Scientist: The target is the UPF0111 protein PH0637 from Pyrococcus horikoshii: MIKMQVWKKLFAKSPFKPLIRHAEVVVQTVETLEKALDSWARGDYENMKEYAKKVDDLEDIADKIKSELRDSITSKLLMPVQRTDILEYLHMQDKIADAAEDTAKWLLIKRNLDSIPNDIKDIILKMGKESIKAAKLVYEAIKQLDNVLESGFAEKEIKKEYKIIKQIEEVESKIDGLDSKLMEIVFTSELDWKDGLYILNIARTLSNISDKAKDTAERIRVLMNK

The starting antibody Fv, numbered sequentially along its heavy (HC) and light (LC) chains, is: VH: QVQLVQSGAEVKKPGASVKVSCETSGYTFTDYGISWVRQAPGHGLEWMGWISAYNGRTNYAQKLQGRVTMTTDTSTSTAYMELRSLRSDDTAVYYCARTSYLFGDWVRFDYWGQGTLVTVSS VL: DIQMTQSPSSVSASVGDRVTITCRASQGISSYLAWFQHKPGKAPKLLIYKASTLESGVPSRFSGSGSGTDFTLTISSLQPEDFATYYCQQYNTFPYTFGQGTRLEIK

Predicted starting complex, target first:
Amino acid sequence: MIKMQVWKKLFAKSPFKPLIRHAEVVVQTVETLEKALDSWARGDYENMKEYAKKVDDLEDIADKIKSELRDSITSKLLMPVQRTDILEYLHMQDKIADAAEDTAKWLLIKRNLDSIPNDIKDIILKMGKESIKAAKLVYEAIKQLDNVLESGFAEKEIKKEYKIIKQIEEVESKIDGLDSKLMEIVFTSELDWKDGLYILNIARTLSNISDKAKDTAERIRVLMNK
Amino acid sequence: QVQLVQSGAEVKKPGASVKVSCETSGYTFTDYGISWVRQAPGHGLEWMGWISAYNGRTNYAQKLQGRVTMTTDTSTSTAYMELRSLRSDDTAVYYCARTSYLFGDWVRFDYWGQGTLVTVSS
Amino acid sequence: DIQMTQSPSSVSASVGDRVTITCRASQGISSYLAWFQHKPGKAPKLLIYKASTLESGVPSRFSGSGSGTDFTLTISSLQPEDFATYYCQQYNTFPYTFGQGTRLEIK
Repeated sequence: MIKMQVWKKLFAKSPFKPLIRHAEVVVQTVETLEKALDSWARGDYENMKEYAKKVDDLEDIADKIKSELRDSITSKLLMPVQRTDILEYLHMQDKIADAAEDTAKWLLIKRNLDSIPNDIKDIILKMGKESIKAAKLVYEAIKQLDNVLESGFAEKEIKKEYKIIKQIEEVESKIDGLDSKLMEIVFTSELDWKDGLYILNIARTLSNISDKAKDTAERIRVLMNK
Repeated sequence: QVQLVQSGAEVKKPGASVKVSCETSGYTFTDYGISWVRQAPGHGLEWMGWISAYNGRTNYAQKLQGRVTMTTDTSTSTAYMELRSLRSDDTAVYYCARTSYLFGDWVRFDYWGQGTLVTVSS
Repeated sequence: DIQMTQSPSSVSASVGDRVTITCRASQGISSYLAWFQHKPGKAPKLLIYKASTLESGVPSRFSGSGSGTDFTLTISSLQPEDFATYYCQQYNTFPYTFGQGTRLEIK
């Protein structure tokens, strides 16, 4: 793990570079979740379990990086942005990894998926792919924010930032539509209620990934207004 | 070229058992499932059950629960269907069909065996 | 179990005619429906999957439509080789049930 002095050196280069390092782990977490979801849907419980374990390990790493960054921010560190804004961004970005771990925990609960209709499995996978896309766009957004700073807040770079933020919002809206369709299927089908609760909780954790991605994008707007 | 080749026709007496084989080639056997479908003379197609070649999980039609066993042998890329306690209304052509696991092309019956006639008569 | 009901049970038609076969599911199956052609002495042949997607190598005169519970197979211009029995099948929920079949006879 990176020591506090390494974090302080990164903050001195740019207030956003340590956030980019945290985002890299968050992306690894959600990419691993995608592999768990693919294994889950094909009924490959053993590979799904291995990927779910790795999601848990990566979330622990992201949480540890968050704690180290929090400890490395002091009043003596000169930054062009407020420390509270950095910490609020970090909190939201870390919640993306938390939501990915929640999804992985729910996948582990059911070994046999034969009772789950194929239309439901397909919607869950689409939600997963879109949620992972949202998290990857957050990584692109924080990298672009560093470009905005380096350019001296050039209008061209600010426009690129807002385009990425809009893409995150569009993905979140698409996931809301998928969630509504899934809700309708679950409540209008003859699905067993335990299976229904299982599926709806997976969907909620996937929606939380995109919700936290959107919240993180809103924090980029705060960071950009300096 | 995907191929499913079934064992030959069989004549059985009531109360006996039959085991039909389905040898596959031209694809990765463990990536797919195998469904078994039968057609009695003068009747339509009847889905009997499914087996995963990946992990051996099965799902059987309720009507056949307790009388049917489906298995696979991954070393020979072969699926088997055994039907016990045969009755005259089990006289049918029995088909194996490949069933996709892949999302996007999910669970379509794209390739079929040639069929195996099983005749149950005293 | 989801019951699949086809209509009509048989139809007689001439070469060049437009033929429509319907299939109704006893409960919602979204678009998880396939159509098969079955000729005597041969294995069933997949025509359409996901309600409307044409399987590779199937002539474009075949088309499928519908979602939920009501589905349609259409042959736009009947050919002599289209004489067969046609089956719908739901594959959303185990067991993957078939319709009772529609026999198409060419005059």

Colleague: All structures and binding effects here are predicted rather than measured.

Scientist: LC S30 hydrogen-bonds to target D119, and LC F94 rests against target D114. With LC S30K+F94H, would the antibody hold on more firmly?

Colleague: No, far less firmly, by prediction. No reliable pose emerges. Losing the serine's bond may contribute, but either swap could be responsible. The starting design remains the parent.

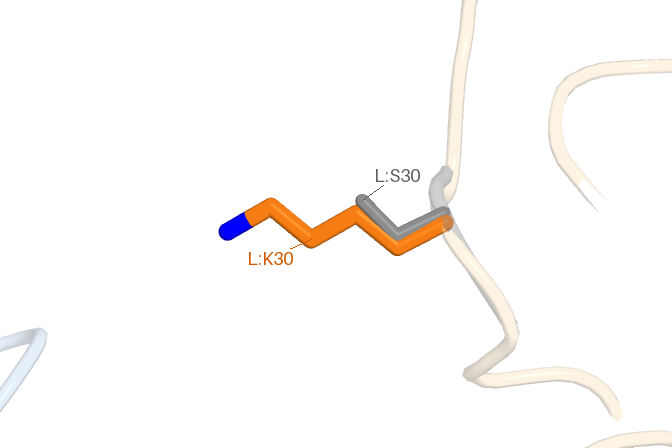
LC S30K, with the old binder overlaid on the new pose, shows the old side chain gray and the new orange; target residues, otherwise blue, are too distant to draw. Dashes in these pictures mark polar contacts in a single prediction; a bond that most other predictions lack is treated as absent in the text.

Scientist: HC L102 grazes target R42, and LC Y96 hydrogen-bonds to target N118. Could HC L102Y + LC Y96W weaken the interaction?

Colleague: Yes, weakening is predicted, so the parent stays. HC Y102 finds no lasting contact, LC W96 only brushes target N118, and LC S30 loses its hydrogen bond. These losses apparently outweigh a new salt bridge from HC D31 to target R42.

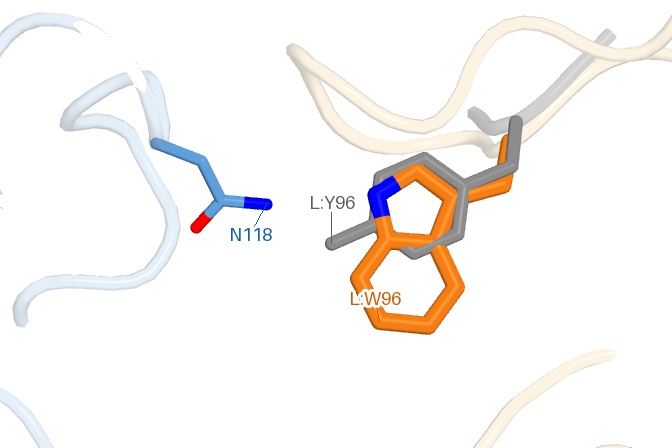
LC Y96W is shown beside target N118.

Scientist: HC G33 has no stable contact, while HC F103 lies against target A41 and L125. After HC G33Y+F103P, does the antibody attach better?

Colleague: Yes, slightly better in the predictions, making this the parent. The tyrosine skims target D114, the proline meets target R42 and L125, and HC Y101 hydrogen-bonds to target K121, although LC S30 and Y96 lose their bonds. Proline may stiffen CDR-H3 in a useful shape.

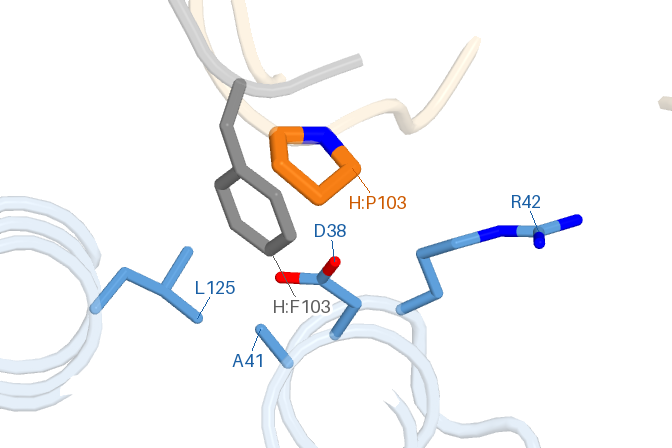
HC F103P appears with target D38, A41, R42 and L125.

Scientist: HC Y33 skims target D114, and HC V107 grazes target N118. Would HC Y33G+V107E disrupt binding?

Colleague: Yes, modelled binding slips slightly, so neither is kept. Glycine makes no lasting contact, and glutamate still only grazes target N118. LC S30 and Y96 regain their bonds, while HC Y101 loses its own. A charge without a partner may be costly here.

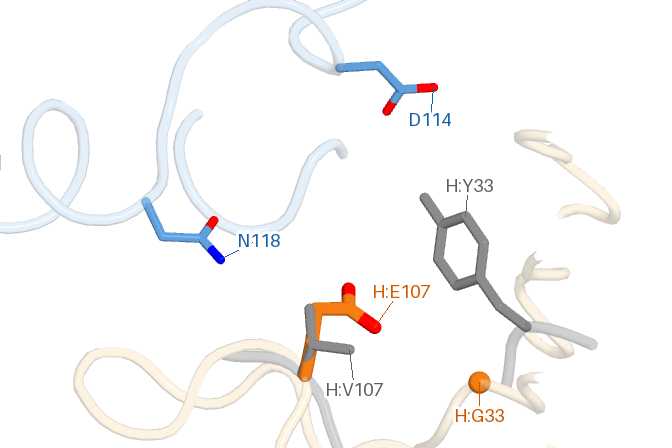
HC V107E+Y33G is shown with target D114 and N118.

Scientist: HC W50 hydrogen-bonds to target D114. HC W106 nestles among target A41, N118, K121 and L125 and bonds to D122. LC Q27 brushes target E190, and the LC Y91 backbone bonds to target N118. Is HC W50A+W106Y + LC Q27E+Y91Q a poorer binder than the parent?

Colleague: Yes, it is predicted to be slightly poorer and is dropped. Both HC positions disengage, while both LC positions keep their contacts. The smaller replacements probably cannot match tryptophan's reach, though a new bond from the HC G104 backbone to target D122 may partly compensate.

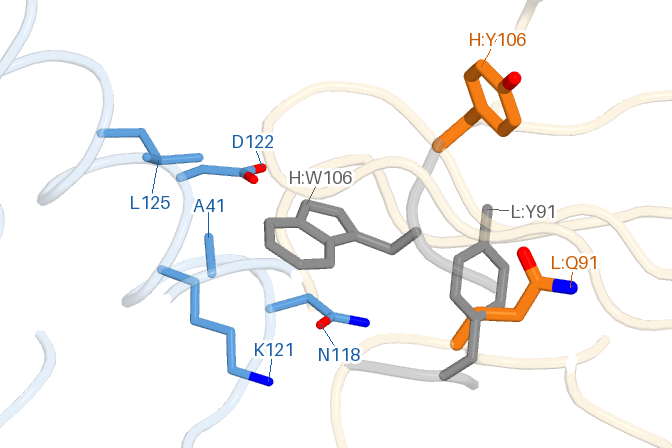
HC W106Y + LC Y91Q appears with target A41, N118, K121, D122 and L125.

Scientist: HC Y33 skims target D114, LC G28 has no stable contact, LC T93 grazes target P117, and LC F94 leans on target D114. Would HC Y33G + LC G28S+T93W+F94Y raise or lower binding?

Colleague: Raise it, the predictions say, and this becomes the parent. LC W93 spreads over target P117, S189 and L191, LC Y94 stays against target D114, and the other two sit idle. LC S30 and Y96 recover their bonds. Covering the nonpolar proline and leucine plausibly helps, though this trial isolates no swap.

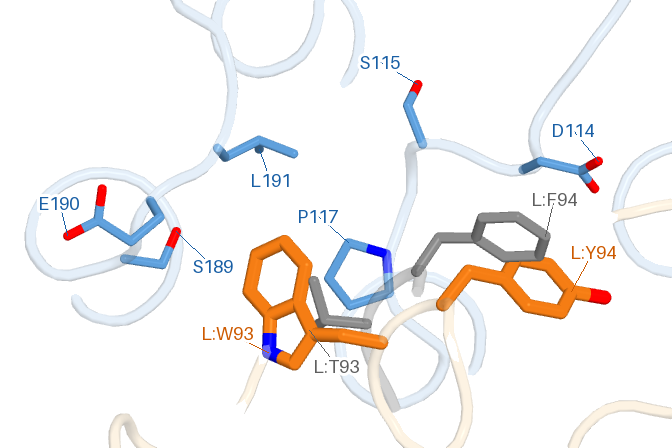
LC T93W+F94Y is shown with target D114, P117, S189 and L191.

Scientist: HC Y54 hydrogen-bonds to target D44 and N47, HC N55 to target G43, and the HC G104 backbone to target D122. HC P103 touches target L125, and LC N92 bonds to target N118 and D119. Would HC Y54W+N55Y+P103W+G104R + LC N92F give a firmer hold?

Colleague: No, the computed hold is far weaker, and the parent stands. No trustworthy pose remains to inspect. Every replacement is bulkier, so crowding and lost hydrogen bonds are plausible causes.

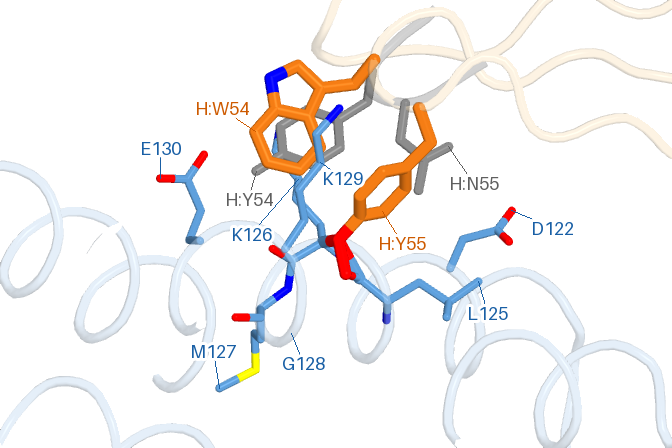
HC N55Y+Y54W, with the old binder overlaid on the new pose, appears near target D122 and L125 through E130.

Scientist: LC S30 bonds to target D119, and LC W93 covers target P117, S189 and L191. Could LC S30N+W93Y weaken the interaction?

Colleague: Unlikely; it is expected to stay similar, and the parent is retained. Asparagine touches target D119 without the bond, and tyrosine keeps only target P117. New packing of HC N59 on target D114 and HC P103 on target R42 may offset that.

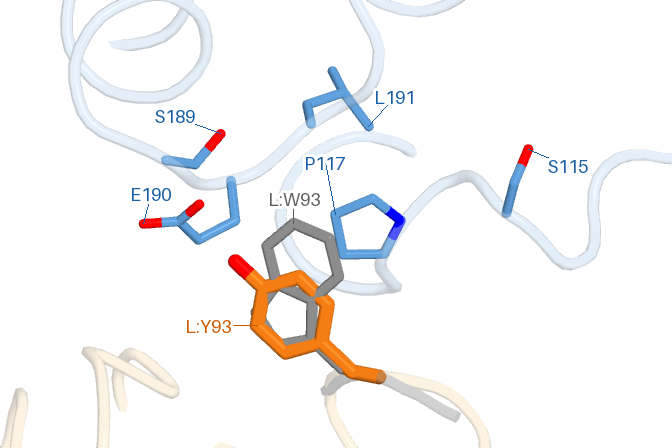
LC W93Y is shown with target P117, S189 and L191.

Scientist: HC T30 and G56 and LC S28 and S31 lack stable contacts, while LC W93 covers the target's P117 patch. After HC T30D+G56K + LC S28R+S31D+W93Y, does the antibody attach better?

Colleague: Yes, slightly better as modelled, so this is the new parent. LC Y93 rests on target P117, and none of the new charges finds a steady partner. The contacts do not explain the gain.

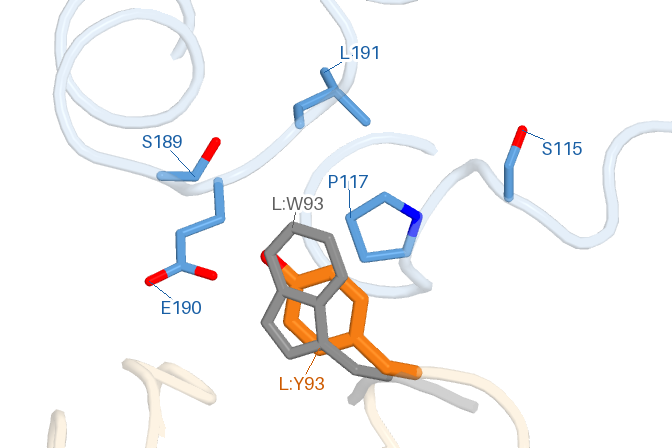
LC W93Y appears beside target S115, P117, S189, E190 and L191.

Scientist: HC D30, K56 and S100 have no lasting target contact. Would HC D30T+K56G+S100Y disrupt binding?

Colleague: No, predicted binding looks undisturbed, and the parent stays. The replacements do not engage either. HC L102 loses its packing against target R42, and HC W106 against target K121 and D122, apparently at little cost.

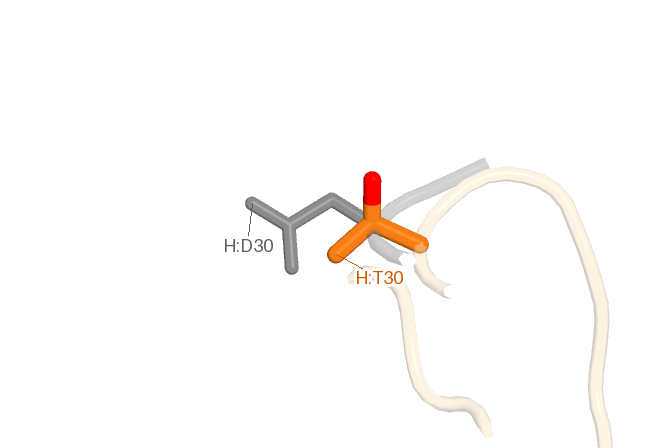
HC D30T is shown with no target residue close enough to draw.

Scientist: LC D31 also lacks a steady partner. Is HC D30T+K56G + LC D31E a poorer binder than the parent?

Colleague: No, it is computed to be equivalent and is not adopted. All three positions remain disengaged, which probably explains the tolerance.

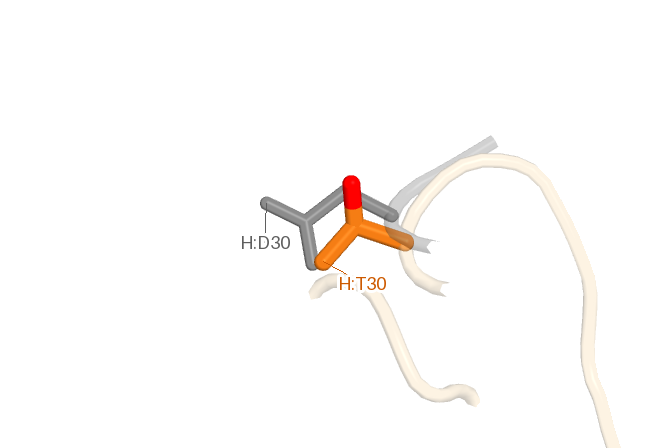
HC D30T appears without any nearby target residue.

Scientist: HC R108, like HC D30 and K56, makes no stable contact. Would HC D30T+K56G+R108P raise or lower binding?

Colleague: Neither, by prediction, so the parent continues. The new residues stay out of contact, while HC P103 shifts from target L125 to A41 and R42, and HC L102 and W106 lose some packing. CDR-H3 seems to have several comparable arrangements.

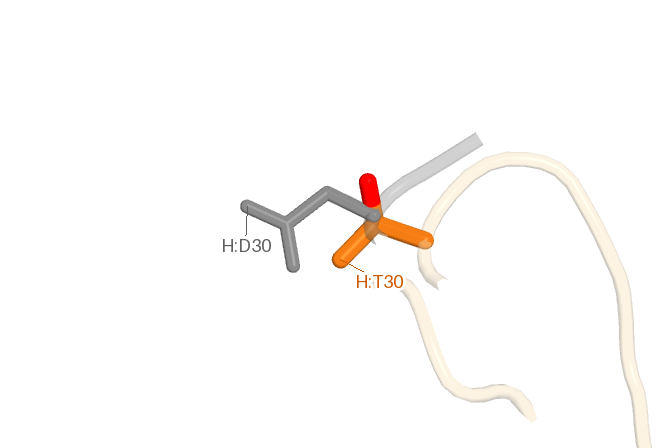
HC D30T is pictured with no target residue in range.

Scientist: LC Q27 lies against target E190. Combining LC Q27K with HC D30T+K56G at those idle positions, would the antibody hold more firmly?

Colleague: No, about as firmly in the predictions, leaving the parent unchanged. Lysine only brushes target E190, forming no salt bridge. The repeated ties suggest HC D30 and K56 matter little, although their reversal always accompanies another swap.

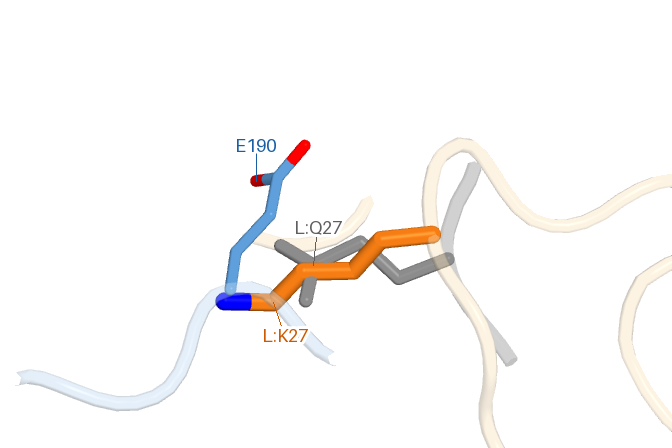
LC Q27K is shown beside target E190.

Scientist: LC Y32 lies across target N118, D119 and D122, hydrogen-bonding to D122, and LC Y93 rests on target P117. Could LC Y32R+Y93E weaken the interaction?

Colleague: Yes, a large loss is predicted, so both are dropped. Arginine forms a salt bridge with target D122 but leaves N118, and glutamate scarcely reaches target P117. HC D105 also comes near the like-charged target D122. Lost aromatic packing and repulsion probably outweigh the bridge.

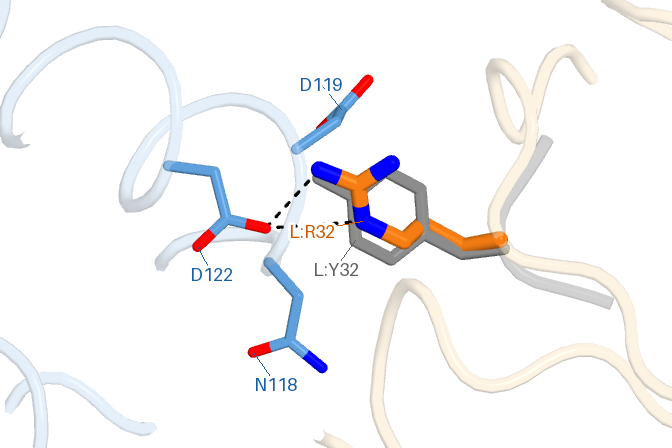
LC Y32R appears with target N118, D119 and D122.

Scientist: Which design is best overall?

Colleague: The current parent, predicted to bind far better than the start. It carries HC T30D+G56K+F103P + LC G28R+S31D+T93Y+F94Y: VH: QVQLVQSGAEVKKPGASVKVSCETSGYTFDDYGISWVRQAPGHGLEWMGWISAYNKRTNYAQKLQGRVTMTTDTSTSTAYMELRSLRSDDTAVYYCARTSYLPGDWVRFDYWGQGTLVTVSS VL: DIQMTQSPSSVSASVGDRVTITCRASQRISDYLAWFQHKPGKAPKLLIYKASTLESGVPSRFSGSGSGTDFTLTISSLQPEDFATYYCQQYNYYPYTFGQGTRLEIK

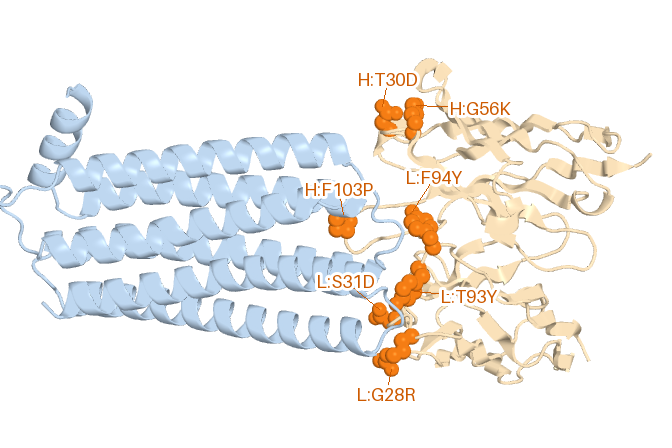
The final complex shows the target pale blue, the binder pale orange, and side chains that differ from the start as orange spheres.

Scientist: What does this target want from a binder?

Colleague: The predictions favor aromatic packing and neutral hydrogen-bonding groups around target N118, D119 and D122. HC W106 and LC Y32 and Y96 supply rings that also hydrogen-bond, LC S30 and N92 supply small polar side chains, and HC G104 and LC Y91 bond through their backbones.

Around that core, they favor an aromatic at LC 93 over target P117, another at LC 94 against target D114, HC P103 beside target L125, and HC Y54 at target D44 and N47. They disfavor replacing the contacting LC tyrosines with charges, enlarging several contact residues together, pairing LC S30K with F94H and, mildly, shrinking HC W50 and W106. Because every trial combines swaps, each single-position preference remains an inference.